# Mutating an antibody Fv against a DUF3791 protein

The target is a DUF3791 domain-containing protein from Prevotellaceae, possibly a single domain of it.

Target sequence: MTKEQINKYLTNRAVDKMTEYLMQDYNISIEQALDFIYNSDTYQKLNDKETGLYVESPAYIYQLLDREYKTGVFA

Starting Fv (heavy-chain residues are marked H:, light-chain residues L:, and target residues have no prefix; numbering is sequential along each chain): VH: QVQLVQSGAEVKKPGASVKLSCKASGFTDDFYSISWVRQAPGQGLEWMGEIKPEVGITNYAQKFQGRVTITADTSTSTAYMELSSLRSEDTAVYYCARAILIEDESGNSEYVPSFDSWGQGTLVTVSS VL: DIQMTQSPSSLSASVGDKVTITCHASQGISKYLAWYQQKPGKAPKPLIYAASSLHSGVPSRFSGGGSGADYTLTISSLQPEDFATYYCQQGFSPLGTFGQGTKVEIK

A model of the two together, with the target as the first chain:
């Protein structure tokens, strides 16, 4: 796989898992989950190749998203 | 199976730098990381940092931030670790270790990274 | 950083004993927990990944368990080749950290 293919694959996997986890944890629709994710600072960092966040486990990335969901801030 | 072969033992004085190598051979198709882990005499394992060679992303333990630099050359399947400003407490065996980070093809299954391959270790002695 | 604490630091046991080693993480790590065996002068050998899955070639007397922040390694019937030091390691965060080790010695 090329570097671009790895990046796209891992980023998509992370979004898919975060969507699933958010829906399960807060009993919200897929549309609500995706809307939150795509407008989050967590997604901004996930999509920024220079941060390297996309190479981490979906569970780790979701911990960041979940914290942002609960508190309103990326931390 | 993947084999990790490390460079030979080093003797250094305080204040010097050391650069170690770790060459991987065998299968390399998976997305992976190379970590450097050291062990001082009679002590436990200490994680220093990692590189994901295919994308060049590094992470360093806070203790080593500013002193350690990890690099990789994907064309030779070799990772490097450079530790600067050496002190006597840096005397240790330095291991490289590989983890496979991409989940398998079983669909929704995730697998956890773990070090499935270790190099033989390289002794670095720092003496005044 | 996620800190990993093993208990006990050392233990003495006889061949045939059941041995249990615990590992506590400073936060939940979602079963991103591995165990390694190390003998003097040798590189560590992988035993367990994902908290409970055995690496290929590892005898079935080894088992792992736990969730959240608390994990165990169990050797159901200790063999002569099992006298070694055991380490847990978390792979949850980018900064993979090890426990301090548990030395298993002959009683």
């Amino acid at each position: 796989m090329t570097k671009e293919q790895i990046n796209k694959y891992l980023t998509n996997r992370a979004v898919d898992k975060m969507t699933e986890y958010l829906m399960q944890d807060y009993n919200i629709s897929i549309e609500q989950a995706l809307d939150f994710i795509y407008n989050s600072d967590t997604y901004q960092k996930l999509n920024d190749k220079e941060t390297g966040l996309y190479v981490e486990s979906p569970a780790y990335i979701y911990q960041l998203l979940d914290r942002e969901y609960k508190t309103g801030v990326f931390a | 199976q993947v084999q990790l072969v490390q460079s030979g033992a080093e003797v250094k004085k305080p204040g010097a730098s050391v650069k170690l190598s770790c060459k991987a051979s065998g299968f390399t198709d998976d997305f992976y990381s190379i970590s450097w882990v050291r062990q001082a005499p009679g002590q436990g394992l200490e994680w220093m940092g990692e590189i994901k060679p295919e994308v060049g992303i590094t992470n360093y333990a806070q203790k080593f931030q500013g002193r350690v630099t990890i690099t990789a050359d994907t064309s030779t399947s070799t990772a490097y670790m450079e530790l600067s400003s050496l002190r006597s407490e840096d005397t240790a065996v330095y291991y490289c270790a590989r983890a496979i980070l991409i989940e398998d093809e079983s669909g929704n299954s995730e697998y956890v990274p773990s070090f499935d391959s270790w190099g033989q270790g390289t002794l670095v002695t720092v003496s005044s | 950083d996620i800190q990993m604490t093993q208990s006990p630091s050392s233990l003495s046991a006889s061949v045939g004993d059941k041995v249990t080693i615990t590992c506590h993480a400073s936060q939940g790590i979602s079963k991103y927990l591995a165990w390694y065996q190390q003998k003097p002068g040798k590189a560590p050998k992988p035993l367990i990944y994902a908290a409970s899955s055995l690496h290929s070639g590892v005898p079935s007397r080894f088992s792992g368990g736990g969730s959240g922040a608390d994990y165990t390694l169990t050797i159901s019937s200790l063999q002569p080749e099992d006298f070694a030091t055991y380490y847990c390691q978390q792979g949850f965060s980018p900064l993979g950290t090890f426990g301090q080790g548990t030395k298993v010695e002959i009683k």

All structures and binding outcomes here were predicted by computer, and none was measured.

Design 1. H:V55A was predicted to bind worse than the starting Fv. In CDR-H2, the valine had grazed I6, Y54 and V55 of the target. The shorter alanine no longer reached I6, suggesting that even light hydrophobic contact mattered here. The starting Fv remained the current lead.

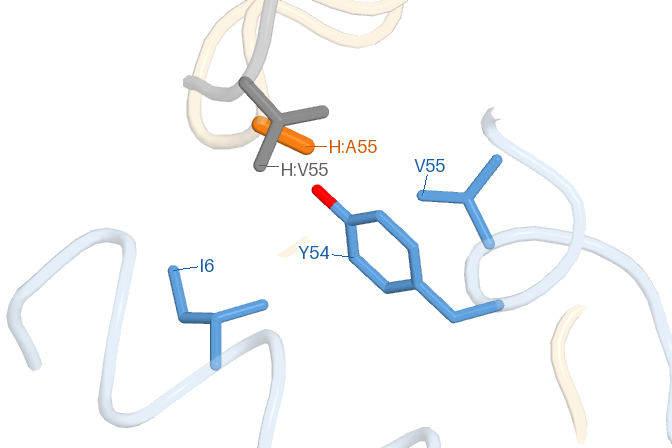
H:V55A near target I6, Y54 and V55, with the old side chain in gray, the new one in orange and target residues in blue. These views use one predicted model apiece and draw its polar contacts as dashes; the text goes by what most predictions agree on, which may be fewer bonds.

Design 2. H:E110D left predicted binding about the same. The CDR-H3 glutamate had made no steady contact, whereas aspartate formed a salt bridge with K17. Elsewhere, the H:K52 salt bridge to E56 and the packing of H:I57 on G52 disappeared, perhaps cancelling the gain. The mutation was not kept.

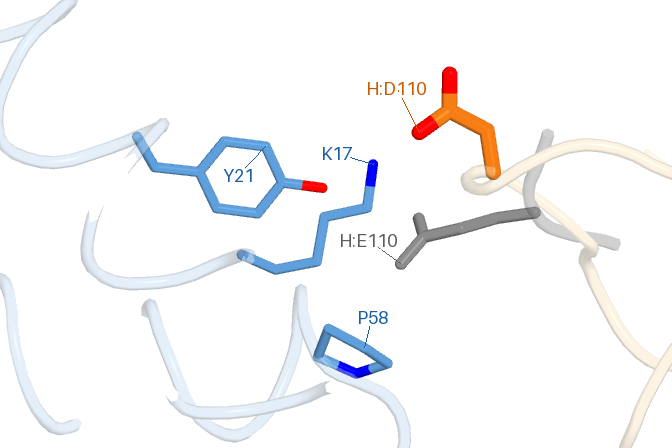
H:E110D with target K17, Y21 and P58.

Design 3. H:K52V/H:E103F/L:P94F came out far behind in the prediction and was dropped. H:K52 had contacted V55 and E56, H:E103 had brushed Y9 and R13, and L:P94 had rested against E56 and Y60. The variant could not be placed reliably on the target, so no single mutation could be blamed.

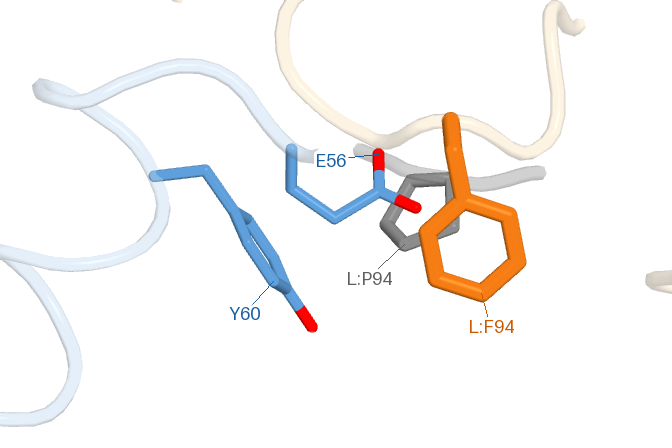
L:P94F with target E56 and Y60, the variant overlaid on the earlier pose.

Design 4. H:K52F was computed to be favorable and became the current lead. Phenylalanine gave up the lysine's salt bridge with E56 but still packed on target V55, while H:N59 gained a hydrogen bond to E56. An aromatic ring probably suited the nonpolar valine better, and the charge pair proved dispensable.

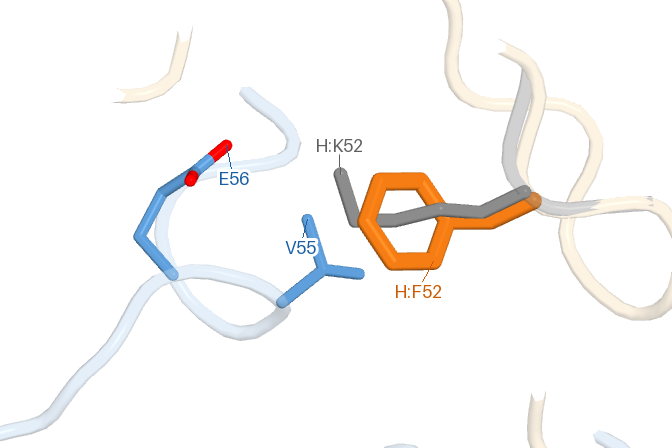
H:K52F with target V55 and E56.

Design 5. H:V55I was a poorer predicted binder than the current lead and was discarded. Valine had packed on K3 and Y54. Isoleucine kept both, added I6 and made a backbone hydrogen bond to K3, so the contacts did not explain the loss. With alanine also behind, valine may simply have been the best fit in size.

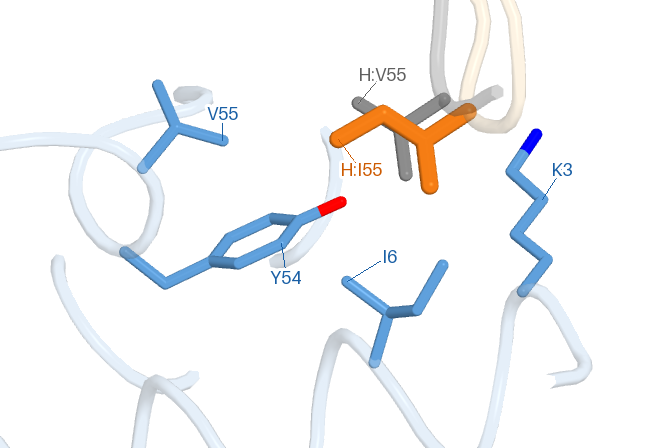
H:V55I with target K3, I6, Y54 and V55.

Design 6. H:D29S/H:V112Y/L:P94S came out ahead in the prediction, and all three mutations entered the current lead. Neither heavy-chain position touched the target steadily, before or after. In CDR-L3, proline had packed on E56 and Y60, whereas serine hydrogen-bonded to E56 through both backbone and side chain, which proline cannot do.

Elsewhere, H:E110 settled against K17, and H:E50 no longer sat near the like-charged E56, although the H:F31 contact with V55 and the H:N59 bond to E56 were lost. The serine's bonds were a plausible cause of the gain, but no variant isolated them.

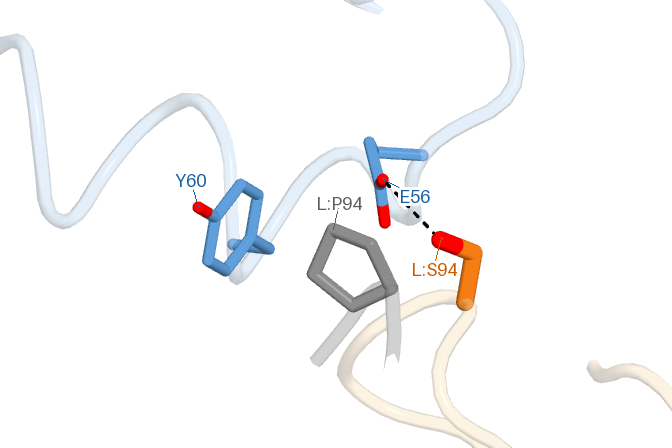
L:P94S with target E56 and Y60.

Design 7. L:S94H was neutral in the prediction, so serine stayed. Histidine preserved the backbone and side-chain hydrogen bonds to E56 and also packed against it. Hydrogen bonding apparently mattered more here than added bulk.

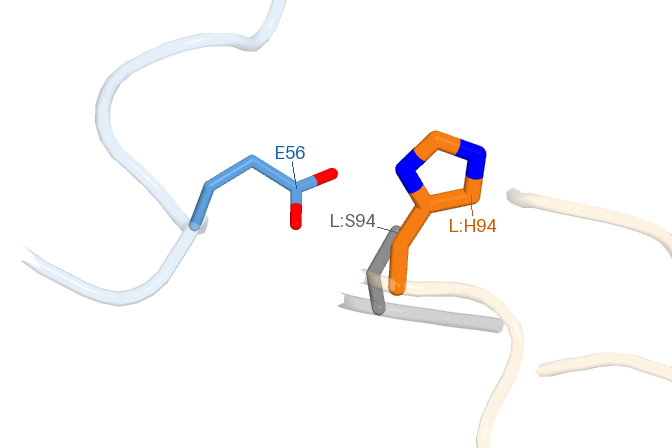
L:S94H with target E56.

Design 8. For L:S30P, the predicted effect was strongly negative, and the current lead stood. This CDR-L1 serine had only skimmed A59. Proline made no steady contact, and distant H:E110 stopped packing on K17. So small a local loss hardly explained the drop, which may have reflected a change in the loop's shape.

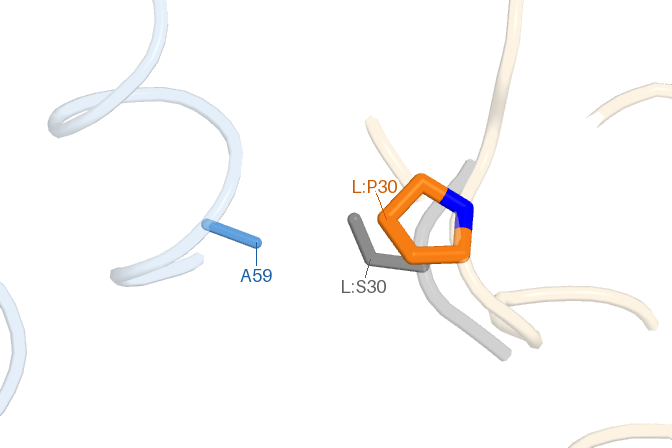
L:S30P with target A59.

Design 9. L:S30L was predicted to bind much worse and was set aside. Leucine grazed A59 just as serine had, yet H:E110 again lost its packing on K17. Since both replacements fared badly, proline's rigidity could not be the whole story. A small polar residue may have helped seat the Fv, though the local contacts did not show how.

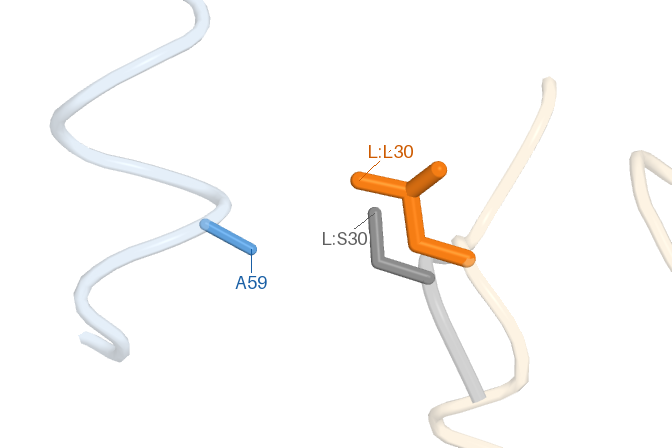
L:S30L with target A59.

Design 10. H:F52L/H:E54T/H:E110Y was computed to be unfavorable and was not adopted. The Fv took a different pose. H:L52 left V55 and only brushed E56 and Y60, while H:T54 traded I6 for packing on T51 and a hydrogen bond to its backbone. H:Y110 lost the salt bridge to K17 that the glutamate had been making, and barely reached I6. With so much moving, the cost could not be divided among the mutations.

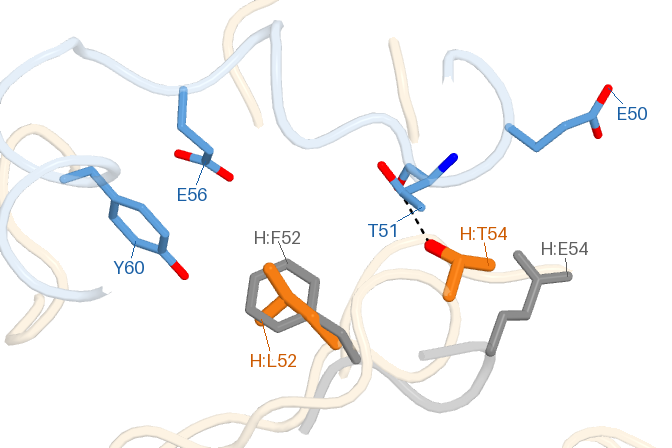
H:E54T and H:F52L with target E50, T51, E56 and Y60, the old binder overlaid on the new pose.

Design 11. H:Y32E/H:F52V/H:I57L fell far behind the current lead in the prediction and was dropped. Position H:32 had no steady contact either way, and H:L57 packed on G52 and V55 as isoleucine had. H:V52, however, scarcely reached V55. The pose shifted, bringing H:F31 onto M1 and Y9 and ending the packing of H:E110 on K17. Losing the ring at H:52 may have contributed, but that change was not tested alone.

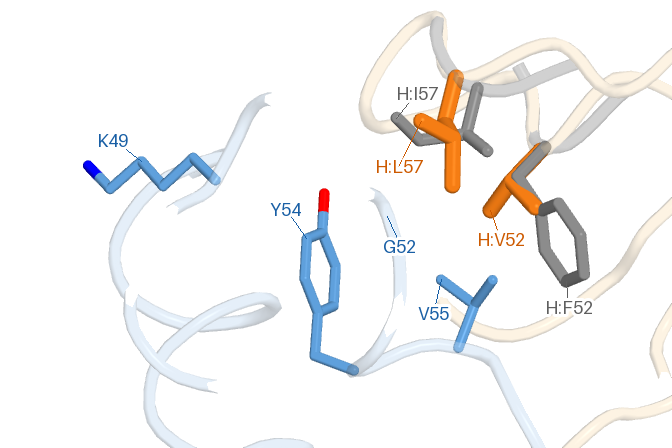
H:I57L and H:F52V with target K49, G52, Y54 and V55.

Design 12. H:V55E/L:Y32K/L:S93L was a much poorer predicted binder, leaving the current lead unchanged. H:V55 had packed on K3 and I6, L:Y32 on S57 and A59, and L:S93 on Y60. No dependable pose emerged for the variant. Putting charges into two packing positions was a possible cause, though the leucine could also have been responsible.

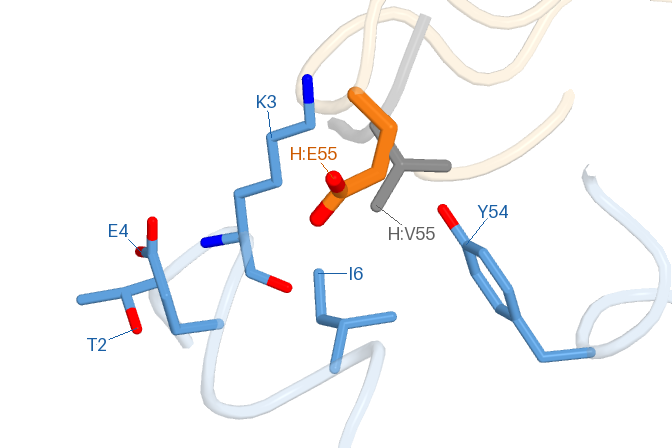
H:V55E with target T2, K3, E4, I6 and Y54, the variant overlaid on the earlier pose.

Design 13. The predicted effect of L:F92I was negative, so phenylalanine was retained. Its ring in CDR-L3 had spanned A59, Y60 and Q63. Isoleucine kept the backbone hydrogen bond to S57 and the packing on A59 and Y60, but fell short of Q63. A new backbone bond from L:G28 to Q63 apparently did not make up for the ring's reach.

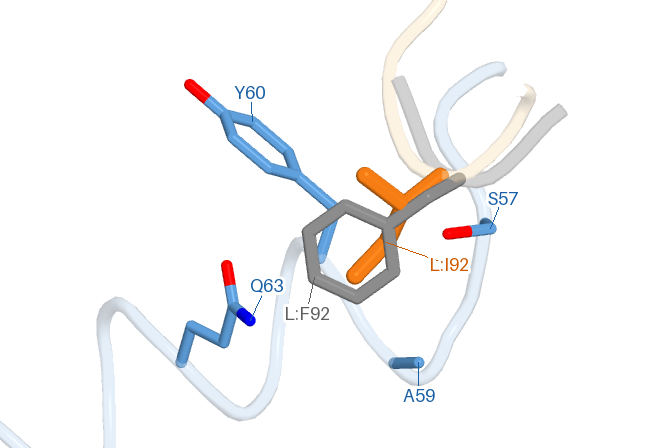
L:F92I with target S57, A59, Y60 and Q63.

Design 14. H:E110N was computed to be highly unfavorable and was not carried forward. The glutamate had packed on K17 and formed a salt bridge with it, despite the like-charged E20 nearby. With neutral asparagine, the pose became uncertain. Because the similarly sized aspartate had been tolerated in an earlier background, negative charge seemed to be the important feature.

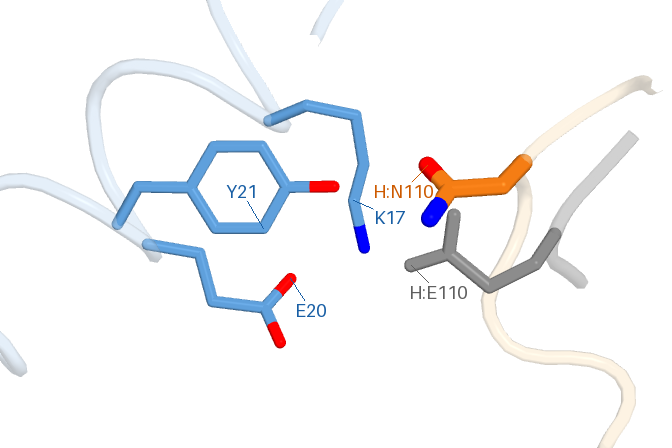
H:E110N with target K17, E20 and Y21, the variant overlaid on the earlier pose.

Design 15. H:F52N/L:S94P/L:L95P was predicted to bind far worse and was discarded. It removed the ring that lay on V55 and the donors that bonded L:S94 to E56, while L:L95 had had no steady contact. Adjacent prolines might also have distorted CDR-L3, but without a reliable pose these explanations could not be separated.

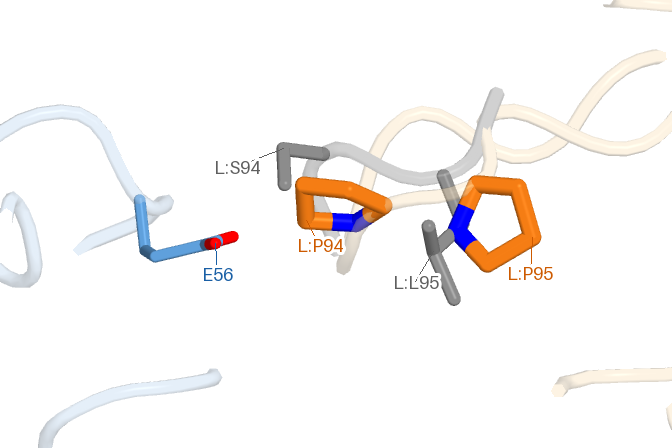
L:S94P and L:L95P with target E56, the variant overlaid on the earlier pose.

Design 16. H:E54Q was a better predicted binder and became the current lead. Both side chains packed on I6, so the contacts alone did not account for the gain. Glutamine has nearly the shape of glutamate but no charge, which probably made it cheaper to bury against a hydrophobic residue.

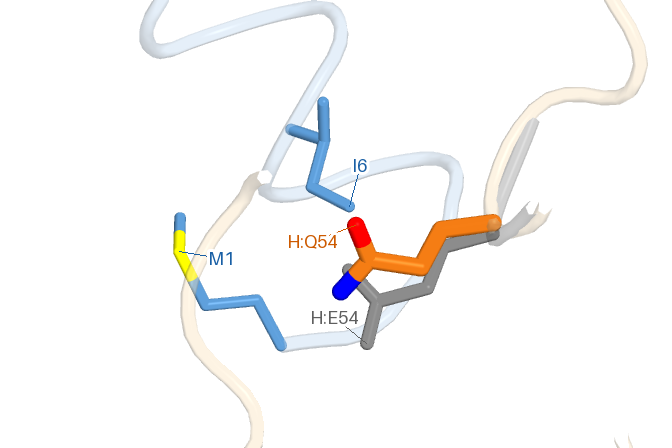
H:E54Q with target M1 and I6.

Design 16 was the best overall. It carried H:D29S/H:K52F/H:E54Q/H:V112Y/L:P94S and was predicted to bind far better than the starting Fv, with a confidently modelled interface.

Final sequence: VH: QVQLVQSGAEVKKPGASVKLSCKASGFTSDFYSISWVRQAPGQGLEWMGEIFPQVGITNYAQKFQGRVTITADTSTSTAYMELSSLRSEDTAVYYCARAILIEDESGNSEYYPSFDSWGQGTLVTVSS VL: DIQMTQSPSSLSASVGDKVTITCHASQGISKYLAWYQQKPGKAPKPLIYAASSLHSGVPSRFSGGGSGADYTLTISSLQPEDFATYYCQQGFSSLGTFGQGTKVEIK

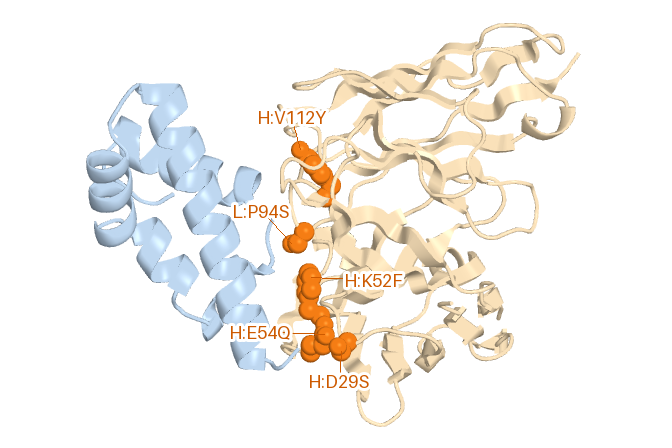
The final complex, with the target in pale blue, the binder in pale orange and side chains that differ from the start as orange spheres.

Against this target, the predictions favor uncharged, well-fitted side chains over the largely hydrophobic surface around I6, L10, Y54 and V55. These are phenylalanine at H:52, glutamine at H:54 and valine at H:55, supported by H:F31 and H:I57. They also favor an acid at H:110 facing K17, while the backbones of H:S29 and H:Y111 bond to M1 and R13.

In the light chain, the predictions favor an aromatic ring at L:92 across A59, Y60 and Q63, with L:Q27, L:Y32 and L:S93 completing that patch. A hydrogen-bond donor such as serine or histidine at L:94 appears to suit E56. The predictions argue against shrinking or enlarging H:V55, neutralizing H:E110, trading L:F92 for isoleucine, or replacing L:S30 with proline or leucine. Combinations that removed the ring at H:52 also fared poorly, though none isolated its loss.